The surface covered by the binder lay on an antibiotic biosynthesis monooxygenase from Alphaproteobacteria. It was formed mainly by short helices and their adjoining loops, and it mixed hydrophobic side chains with acidic ones. The binder was a nanobody (VHH) of 124 residues, whose antigen-binding loops are called CDR1, CDR2 and CDR3. All structures and effects on binding described here were computed, and none was measured.

Target sequence: MIARLWRGRATTQAERYYRHATATVFPELAKLRGHRGAWLLRREVDGQTEFLALTLWDSVDAIKAFAGEDISVAIVEPEGQTALSAYDDFAVHYEVAFTTP

Starting nanobody sequence: QVKLEESGGGSVQTGGSLRLTCAASGRTSIINIMGWFRQAPGKEREFVSGIKLAGDSTGYADSVKGRFTISRDNAKNTVDLQMNSLKPEDTAIYYCAAGRSFLGGDEEEYYDYWGQGTQVTVSS

A model of the two together, with the target as the first chain:
Amino acid sequence: MIARLWRGRATTQAERYYRHATATVFPELAKLRGHRGAWLLRREVDGQTEFLALTLWDSVDAIKAFAGEDISVAIVEPEGQTALSAYDDFAVHYEVAFTTP
Amino acid sequence: QVKLEESGGGSVQTGGSLRLTCAASGRTSIINIMGWFRQAPGKEREFVSGIKLAGDSTGYADSVKGRFTISRDNAKNTVDLQMNSLKPEDTAIYYCAAGRSFLGGDEEEYYDYWGQGTQVTVSS
């Protein structure tokens, strides 16, 4: 099982990004074979809202259905590009070494 | 770093057929969607058809639905548009487009790379 992590920041349009992610992106991810869960985490940093998207996948091949053949490249839809003031160009992947219910 | 080249354009009579092909080259591993747009003289460029490369999900503009078919072959670097039952209203420059978007859509903002276009002319 693989975790994919990606971060973005919003100055004035955090709610716009939240709605885009939760109403559009994450529902479409949930349809993909091998997608196991998603969390949209947030915190305040220097007066901005930082989002961390954490998604769980069965395999690298499962991630390719979302991110294409080069899974390291971030997938940021036009709505996300508009709502965020900054974001990672690359996603980071971790093997899930341990988990609890 | 992605190059798109269209081929297969030309002239045909009403009711005829044409097949357009788009070949992608360069850093094609970052492409997740491909599609076709067209621009008739004096009009804005409009969506014709698109395909998500993962799972081959397809979409069509209402004006071409049932007449046009988008597909890709096993090469995975080419996308075809089969155009049947052509009408004079289909006369336009047809552009291949490609993008990194996962969601996709019928708007140009989803597409990052564009071909130079190929002319399709449908005579009465």

Residues are numbered sequentially along each chain, without an antibody numbering scheme. In the starting model, CDR3 made most of the contact, lying against the target helix that carries Thr24 to Leu29 and against the target's Glu77 and Pro78. The binder's Ala54, in CDR2, rested on the target's Ala65, while CDR1 met the target loop around Glu69. Each step introduced one mutation into the best design so far, called the reference, and was judged against it.

The first step changed the binder's Phe102, in CDR3, to Asn, and the predicted interaction with the target was greatly weakened. The phenyl ring had lain against the target's Glu28, Leu29, Leu32 and Phe66, while its backbone hydrogen-bonded to Glu77. With Asn, no reliable binding arrangement emerged. A small polar amide was probably a poor substitute for the ring in this largely hydrophobic site.

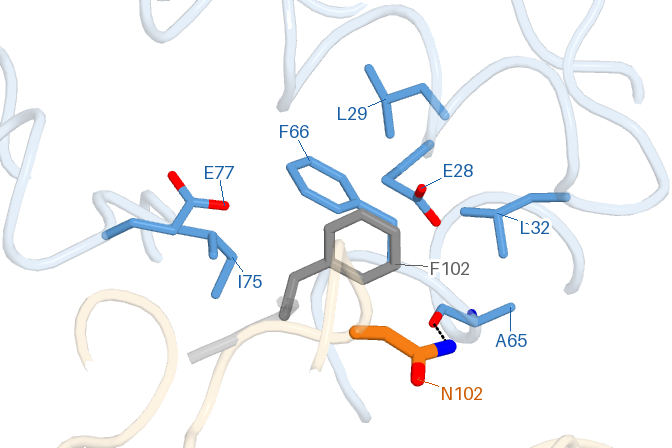
Phe102 to Asn near the target's Glu28, Leu29, Leu32 and Phe66, with the old side chain in gray, the new one in orange and target residues in blue. Throughout, dashed lines are the polar contacts of just the one model drawn; the text goes by what most predictions agree on, which may be fewer bonds.

The variant with Ile30 changed to Leu, in CDR1, looked in the prediction like neither a better nor a worse binder than the reference. Ile had only grazed the target's Val73, whereas Leu rested against it. The two side chains are alike in size and hydrophobicity, which may explain the indifference, and Ile was kept.

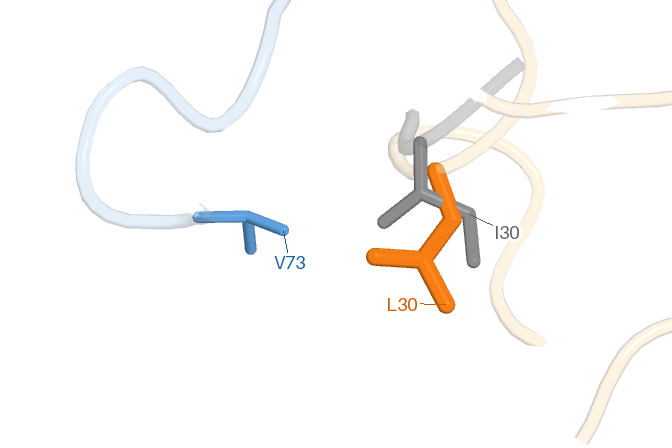
Ile30 to Leu beside the target's Val73.

With Leu103 in CDR3 changed to Trp, the binder was predicted to hold the target far less firmly. Leu had nestled among the target's Thr24, Val25, Glu28 and Glu77, with a backbone hydrogen bond to Glu77. The Trp variant could not be placed with confidence, suggesting that the indole was too large for the space beside the helix.

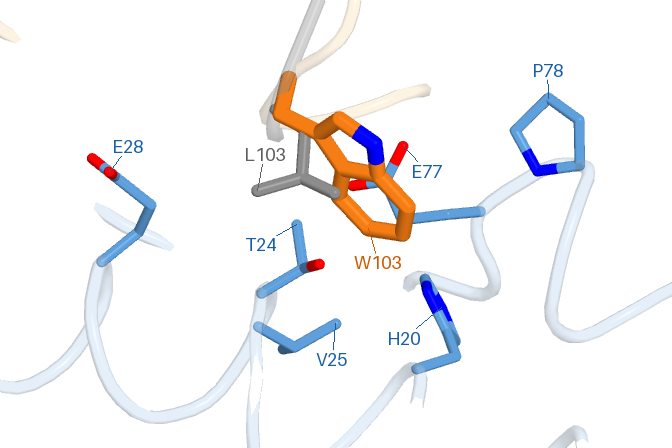
Leu103 to Trp, laid onto the earlier design's pose, near the target's Thr24, Val25, Glu28 and Glu77.

When Arg100 in CDR3 was changed to Val, the computed interaction was again severely weakened. Arg had made only glancing contact with the target's Val73 and Ile75, yet without it the position of the nanobody became uncertain. Those slight contacts did not explain so large a loss, although a long, positive side chain may have suited this acidic surface.

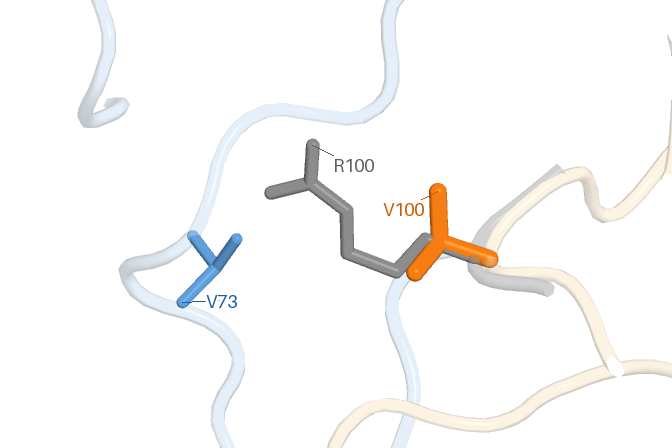
Arg100 to Val beside the target's Val73.

Changing Ser29 in CDR1 to Asn gave a variant predicted to bind about as well as the reference. Ser had formed a backbone-to-backbone hydrogen bond with the target's Glu69, and Asn bonded in the same way to both Glu69 and Asp70. Since these bonds used the main chain, another small polar side chain could presumably serve equally well. The starting design remained the reference.

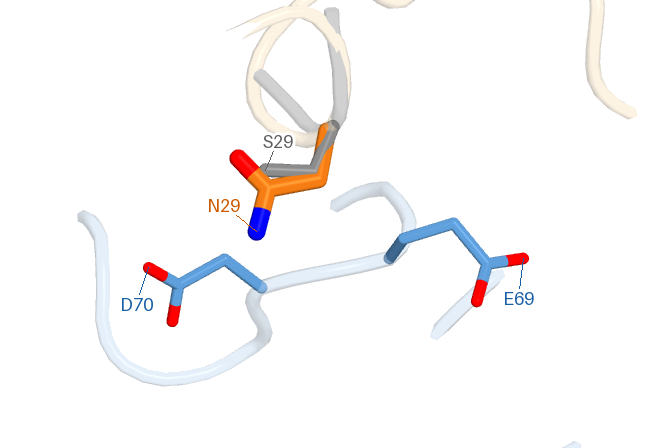
Ser29 to Asn beside the target's Glu69 and Asp70.

With Tyr110 in CDR3 changed to Arg, the modelled binder held the target more firmly. Tyr had simply leaned on the target's Pro78. Arg preserved that contact and added salt bridges to Glu77 and Glu79, the acidic residues on either side of the proline. This charge pairing apparently outweighed a new, potentially repulsive approach of the binder's Glu107 to the target's Glu79. The variant became the reference.

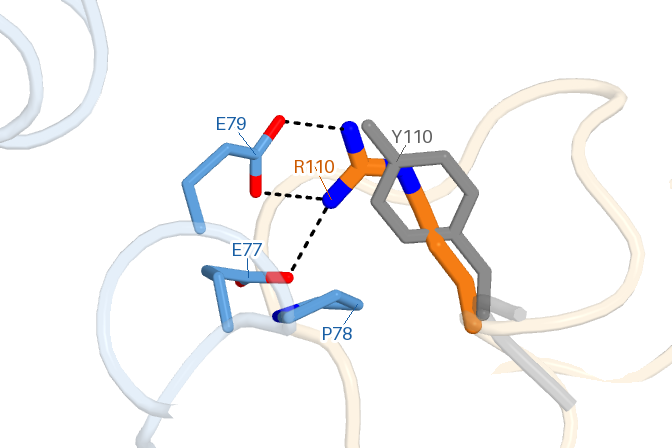
Tyr110 to Arg with the target's Glu77, Pro78 and Glu79.

In the next step, Ser29 to Phe, the predicted interaction was sharply weakened. In the new reference, the backbone of Ser29 bonded to those of the target's Glu69 and Asp70, but the Phe variant yielded no dependable complex. Given that Asn had been tolerated, the bulky ring probably hindered the close approach of the two main chains.

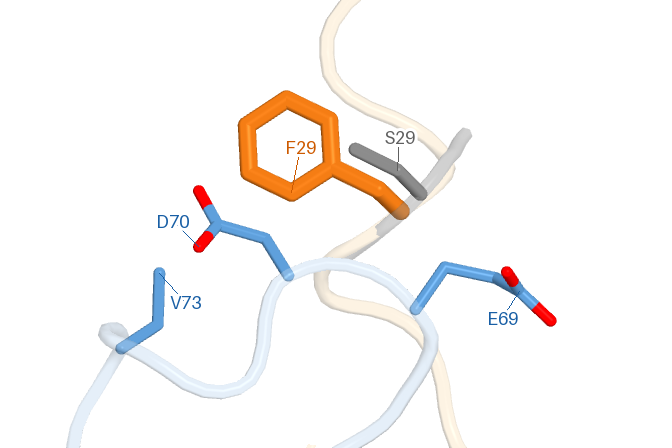
Ser29 to Phe near the target's Glu69, Asp70 and Val73.

The Ser101 to Ala variant, altered in CDR3, looked like a much worse binder in the calculation. Ser had hydrogen-bonded to the target's Glu77, and with Ala the binding mode was left unresolved. Because Ala differs from Ser only in lacking the hydroxyl, that small group appeared important for securing the loop against Glu77.

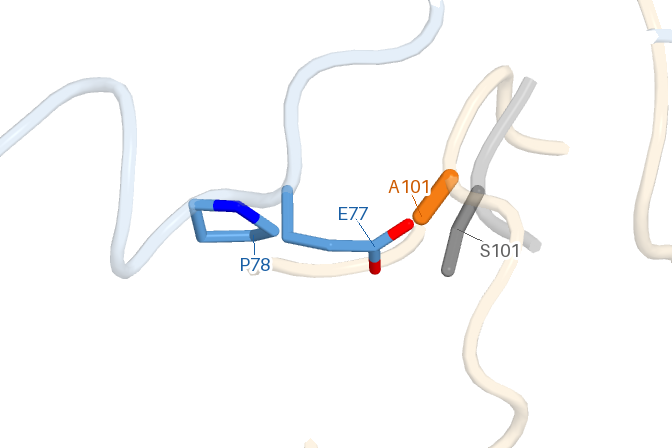
Ser101 to Ala beside the target's Glu77 and Pro78.

With Gly55 in CDR2 changed to Leu, the binder was expected to hold the target more firmly. Gly had made no persistent contact, whereas Leu reached the target's Leu32, at the hydrophobic site already used by the binder's Phe102. Elsewhere, the binder's Arg100 gained hydrogen bonds to the target backbone at Ala67, Asp70 and Val73. The benefit may have come from the added nonpolar contact, from better seating of Arg100, or from both. Leu55 joined Arg110 in the reference.

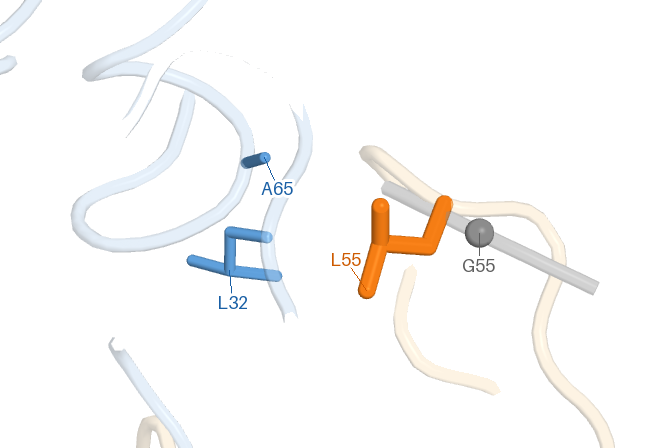
Gly55 to Leu near the target's Leu32 and Ala65.

When Lys52 in CDR2 was changed to Arg, the modelled interaction was weakened. Lys had no lasting partner on the target, and Arg formed a salt bridge with the target's Glu28. However, the binder's Ser29 lost its backbone bond to Asp70, and its Arg100 lost the bonds to Ala67 and Asp70. The new ion pair seemed to come at the expense of a better fit elsewhere.

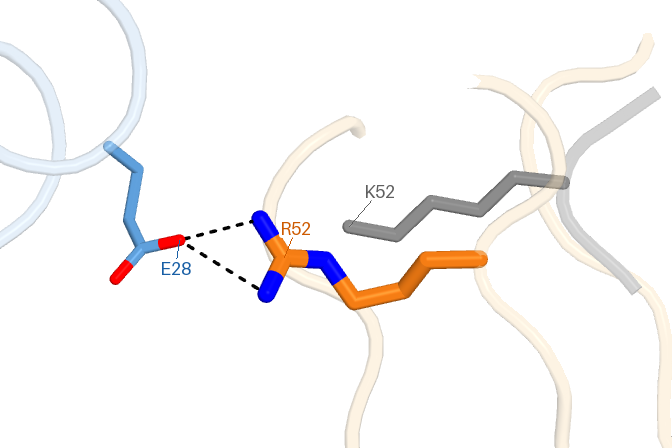
Lys52 to Arg beside the target's Glu28.

The Arg100 to Lys variant was predicted to be a far worse binder than the reference. By this stage Arg hydrogen-bonded to the target backbone at Ala67, Asp70, Val73 and Ala74 and lay against Val73 and Ile75, whereas Lys merely brushed Ile75. Positive charge alone was therefore insufficient. The poor results with both Val and Lys pointed to the guanidinium group, which can donate hydrogen bonds to backbone carbonyls in several directions at once.

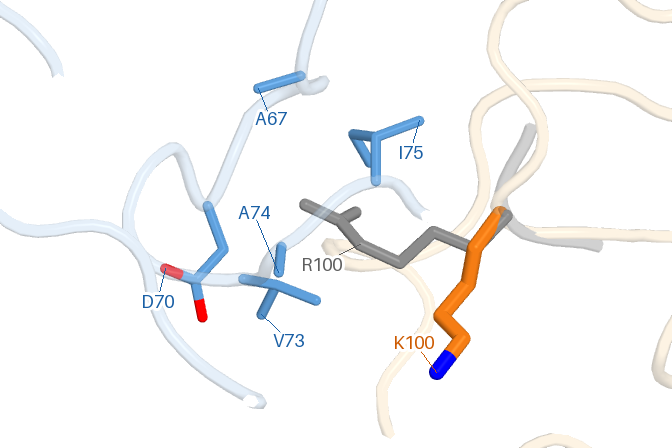
Arg100 to Lys with the target's Ala67, Asp70, Val73, Ala74 and Ile75.

With Arg27 in CDR1 changed to His, the binder held the target less firmly in the prediction. Arg had formed a salt bridge with the target's Asp70, which the shorter, mostly neutral His scarcely reached. The binder's Asn32 gained a hydrogen bond to the target backbone at Gly68, but its Arg100 lost the bonds to Ala67 and Asp70 and its packing against Ile75. The salt bridge may thus have helped to steady neighbouring contacts.

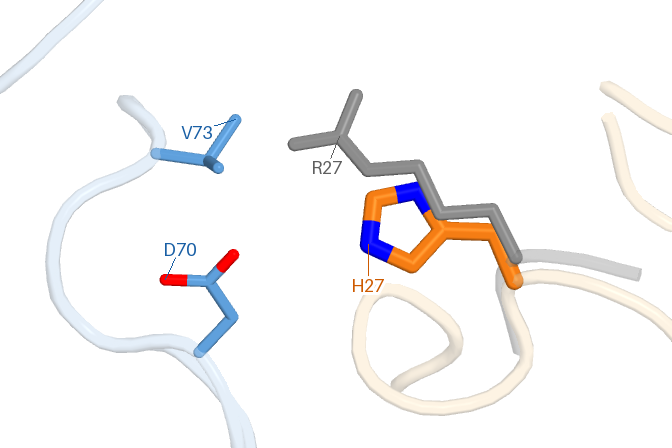
Arg27 to His near the target's Asp70 and Val73.

In the Ser29 to Tyr variant, the computed interaction was greatly weakened. Tyr lay against the target's Glu69 and Asp70, but the backbone bond that Ser had made to Asp70 disappeared, as did the bonds from the binder's Arg100 to Ala67, Asp70 and Val73. As with Phe, an aromatic ring here seemed to disturb the fit against the target loop.

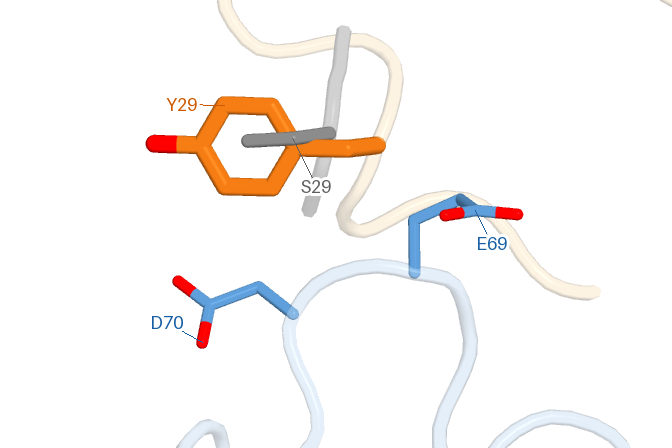
Ser29 to Tyr beside the target's Glu69 and Asp70.

Changing Phe102 to Leu produced what looked, by computation, like a much poorer binder. The contacts of Phe with the target's Glu28, Leu29, Leu32 and Phe66 gave way to a complex with no well-defined orientation. Taken with the Asn result, this suggested that hydrophobicity was not enough and that the site needed the size and flat shape of the ring.

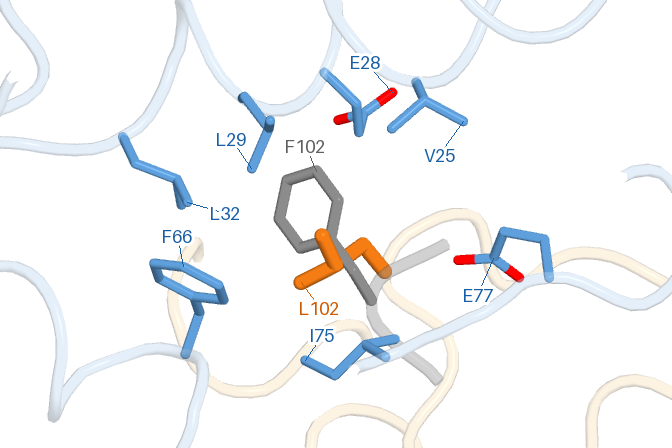
Phe102 to Leu among the target's Glu28, Leu29, Leu32 and Phe66.

With Asn32 in CDR1 changed to Tyr, the binder was predicted to hold the target much less firmly. Asn had sat lightly against the target's Phe66, Ala67, Gly68 and Ile75, and no trustworthy placement was found for the Tyr variant. The gap there was probably too small for a long, rigid aromatic side chain.

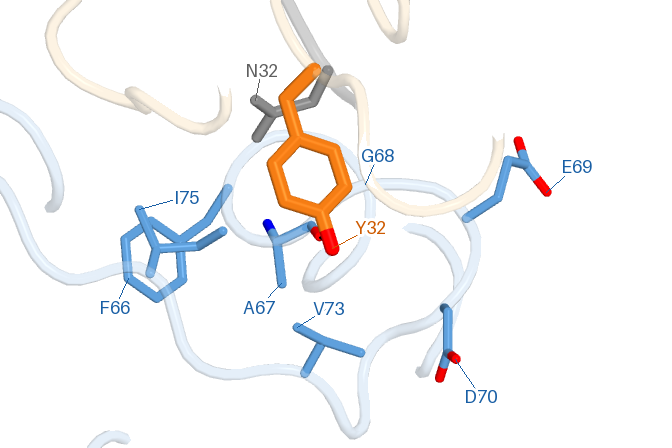
Asn32 to Tyr near the target's Phe66, Ala67, Gly68 and Ile75.

When the same Asn32 was changed to Leu, the predicted interaction was strengthened. In place of the faint contacts of Asn, Leu packed against the target's Ala67 and Ile75. Being close to Asn in size but nonpolar, it plausibly matched these hydrophobic neighbours without the crowding inferred for Tyr. The mutation was carried into the reference alongside Leu55 and Arg110.

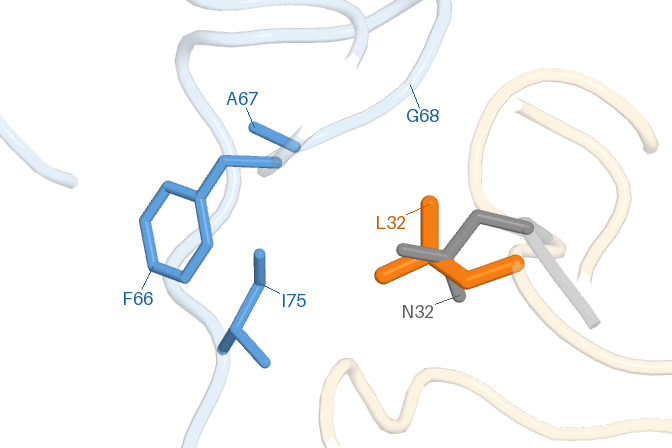
Asn32 to Leu with the target's Phe66, Ala67, Gly68 and Ile75.

The Glu109 to Arg variant, altered in CDR3, was computed to be neither a better nor a worse binder than the reference. Both side chains rested on the target's Pro78, and Arg added a salt bridge to Glu79. The binder's Arg110 already paired with that glutamate, so a further positive charge may have had little to offer. Glu109 was retained.

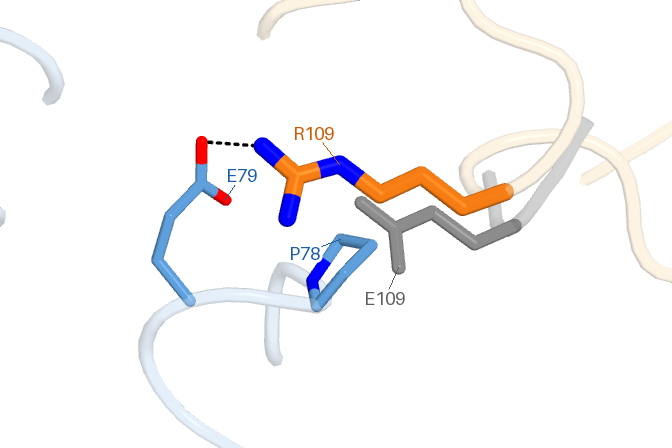
Glu109 to Arg beside the target's Pro78 and Glu79.

With Arg110 changed to Thr, the modelled binder held the target far less firmly. The salt bridges to the target's Glu77 and Glu79 vanished, and the short Thr hardly reached Pro78. The binder's Ser29 and Arg100 also lost their bonds to the backbone of Asp70. Comparison of Tyr, Arg and Thr suggested that this position benefited from both reach and positive charge.

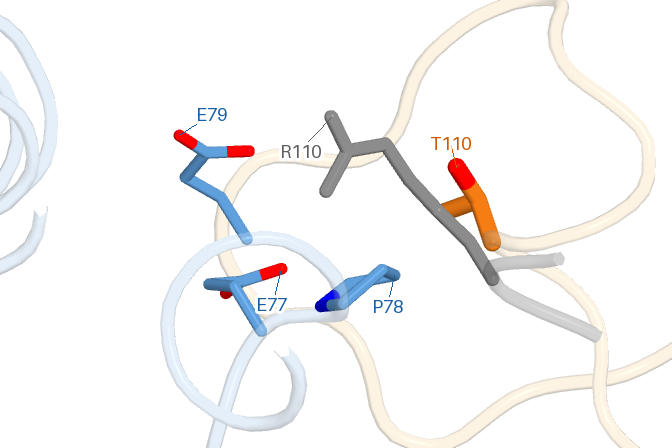
Arg110 to Thr with the target's Glu77, Pro78 and Glu79.

In the Ile30 to Gly variant, the predicted interaction was severely weakened. Ile by now packed against the target's Val73, and Gly made no stable contact. The backbone bond of the binder's Ser29 shifted from Asp70 to Glu69, and its Lys52 gained a salt bridge with Glu28, while its Leu32 and Arg100 both lost their hold on Ala67. Since Leu had been tolerated, a hydrophobic side chain seemed necessary here, both to cover Val73 and perhaps to keep CDR1 in shape.

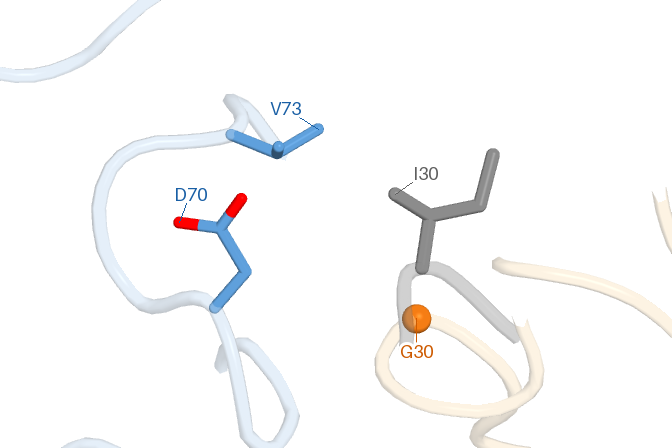
Ile30 to Gly near the target's Asp70 and Val73.

The best design overall therefore combined Asn32 to Leu, Gly55 to Leu and Tyr110 to Arg. It was predicted to bind far better than the starting nanobody, with a confidently modelled interface. Leu55 was not among its steady contacts, so the contribution of that residue may have been partly indirect, and the binder's Arg100 lay near the like charge of the target's Arg4.

Final nanobody sequence: QVKLEESGGGSVQTGGSLRLTCAASGRTSIILIMGWFRQAPGKEREFVSGIKLALDSTGYADSVKGRFTISRDNAKNTVDLQMNSLKPEDTAIYYCAAGRSFLGGDEEERYDYWGQGTQVTVSS

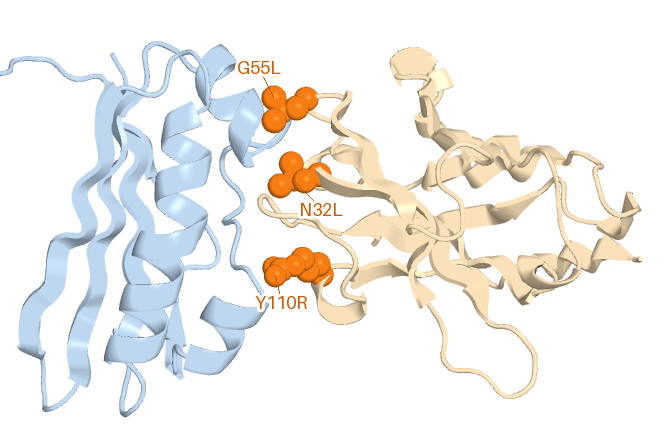
The whole final complex, with the target in pale blue, the binder in pale orange and the side chains that differ from the start as orange spheres.

Taken together, the predictions favoured a binder anchored through CDR3. They called for Arg100 to bond to the target backbone between Ala67 and Ala74, the Ser101 hydroxyl to meet Glu77, the Phe102 ring to fill the site by Leu29, Leu32 and Phe66, and a moderately sized Leu103 to lie against Thr24 and Val25. A long, positive side chain was favoured at binder position 110, facing the target's Glu77 and Glu79, and at position 27, facing Asp70. Aliphatic side chains suited binder positions 30, 32 and 55, near the target's Val73, Ile75 and Leu32 respectively, while position 29 did best when small and polar.

The predictions disfavoured aromatic bulk at binder positions 29, 32 and 103, removal of the side chain at position 30, and even conservative substitutions at positions 100 to 102. Extra salt bridges from positions 52 and 109 brought no predicted gain despite the acidity of the surface. New contacts were favoured only where the existing ones, especially the hydrogen bonds from Arg100 to the target backbone, stayed in place.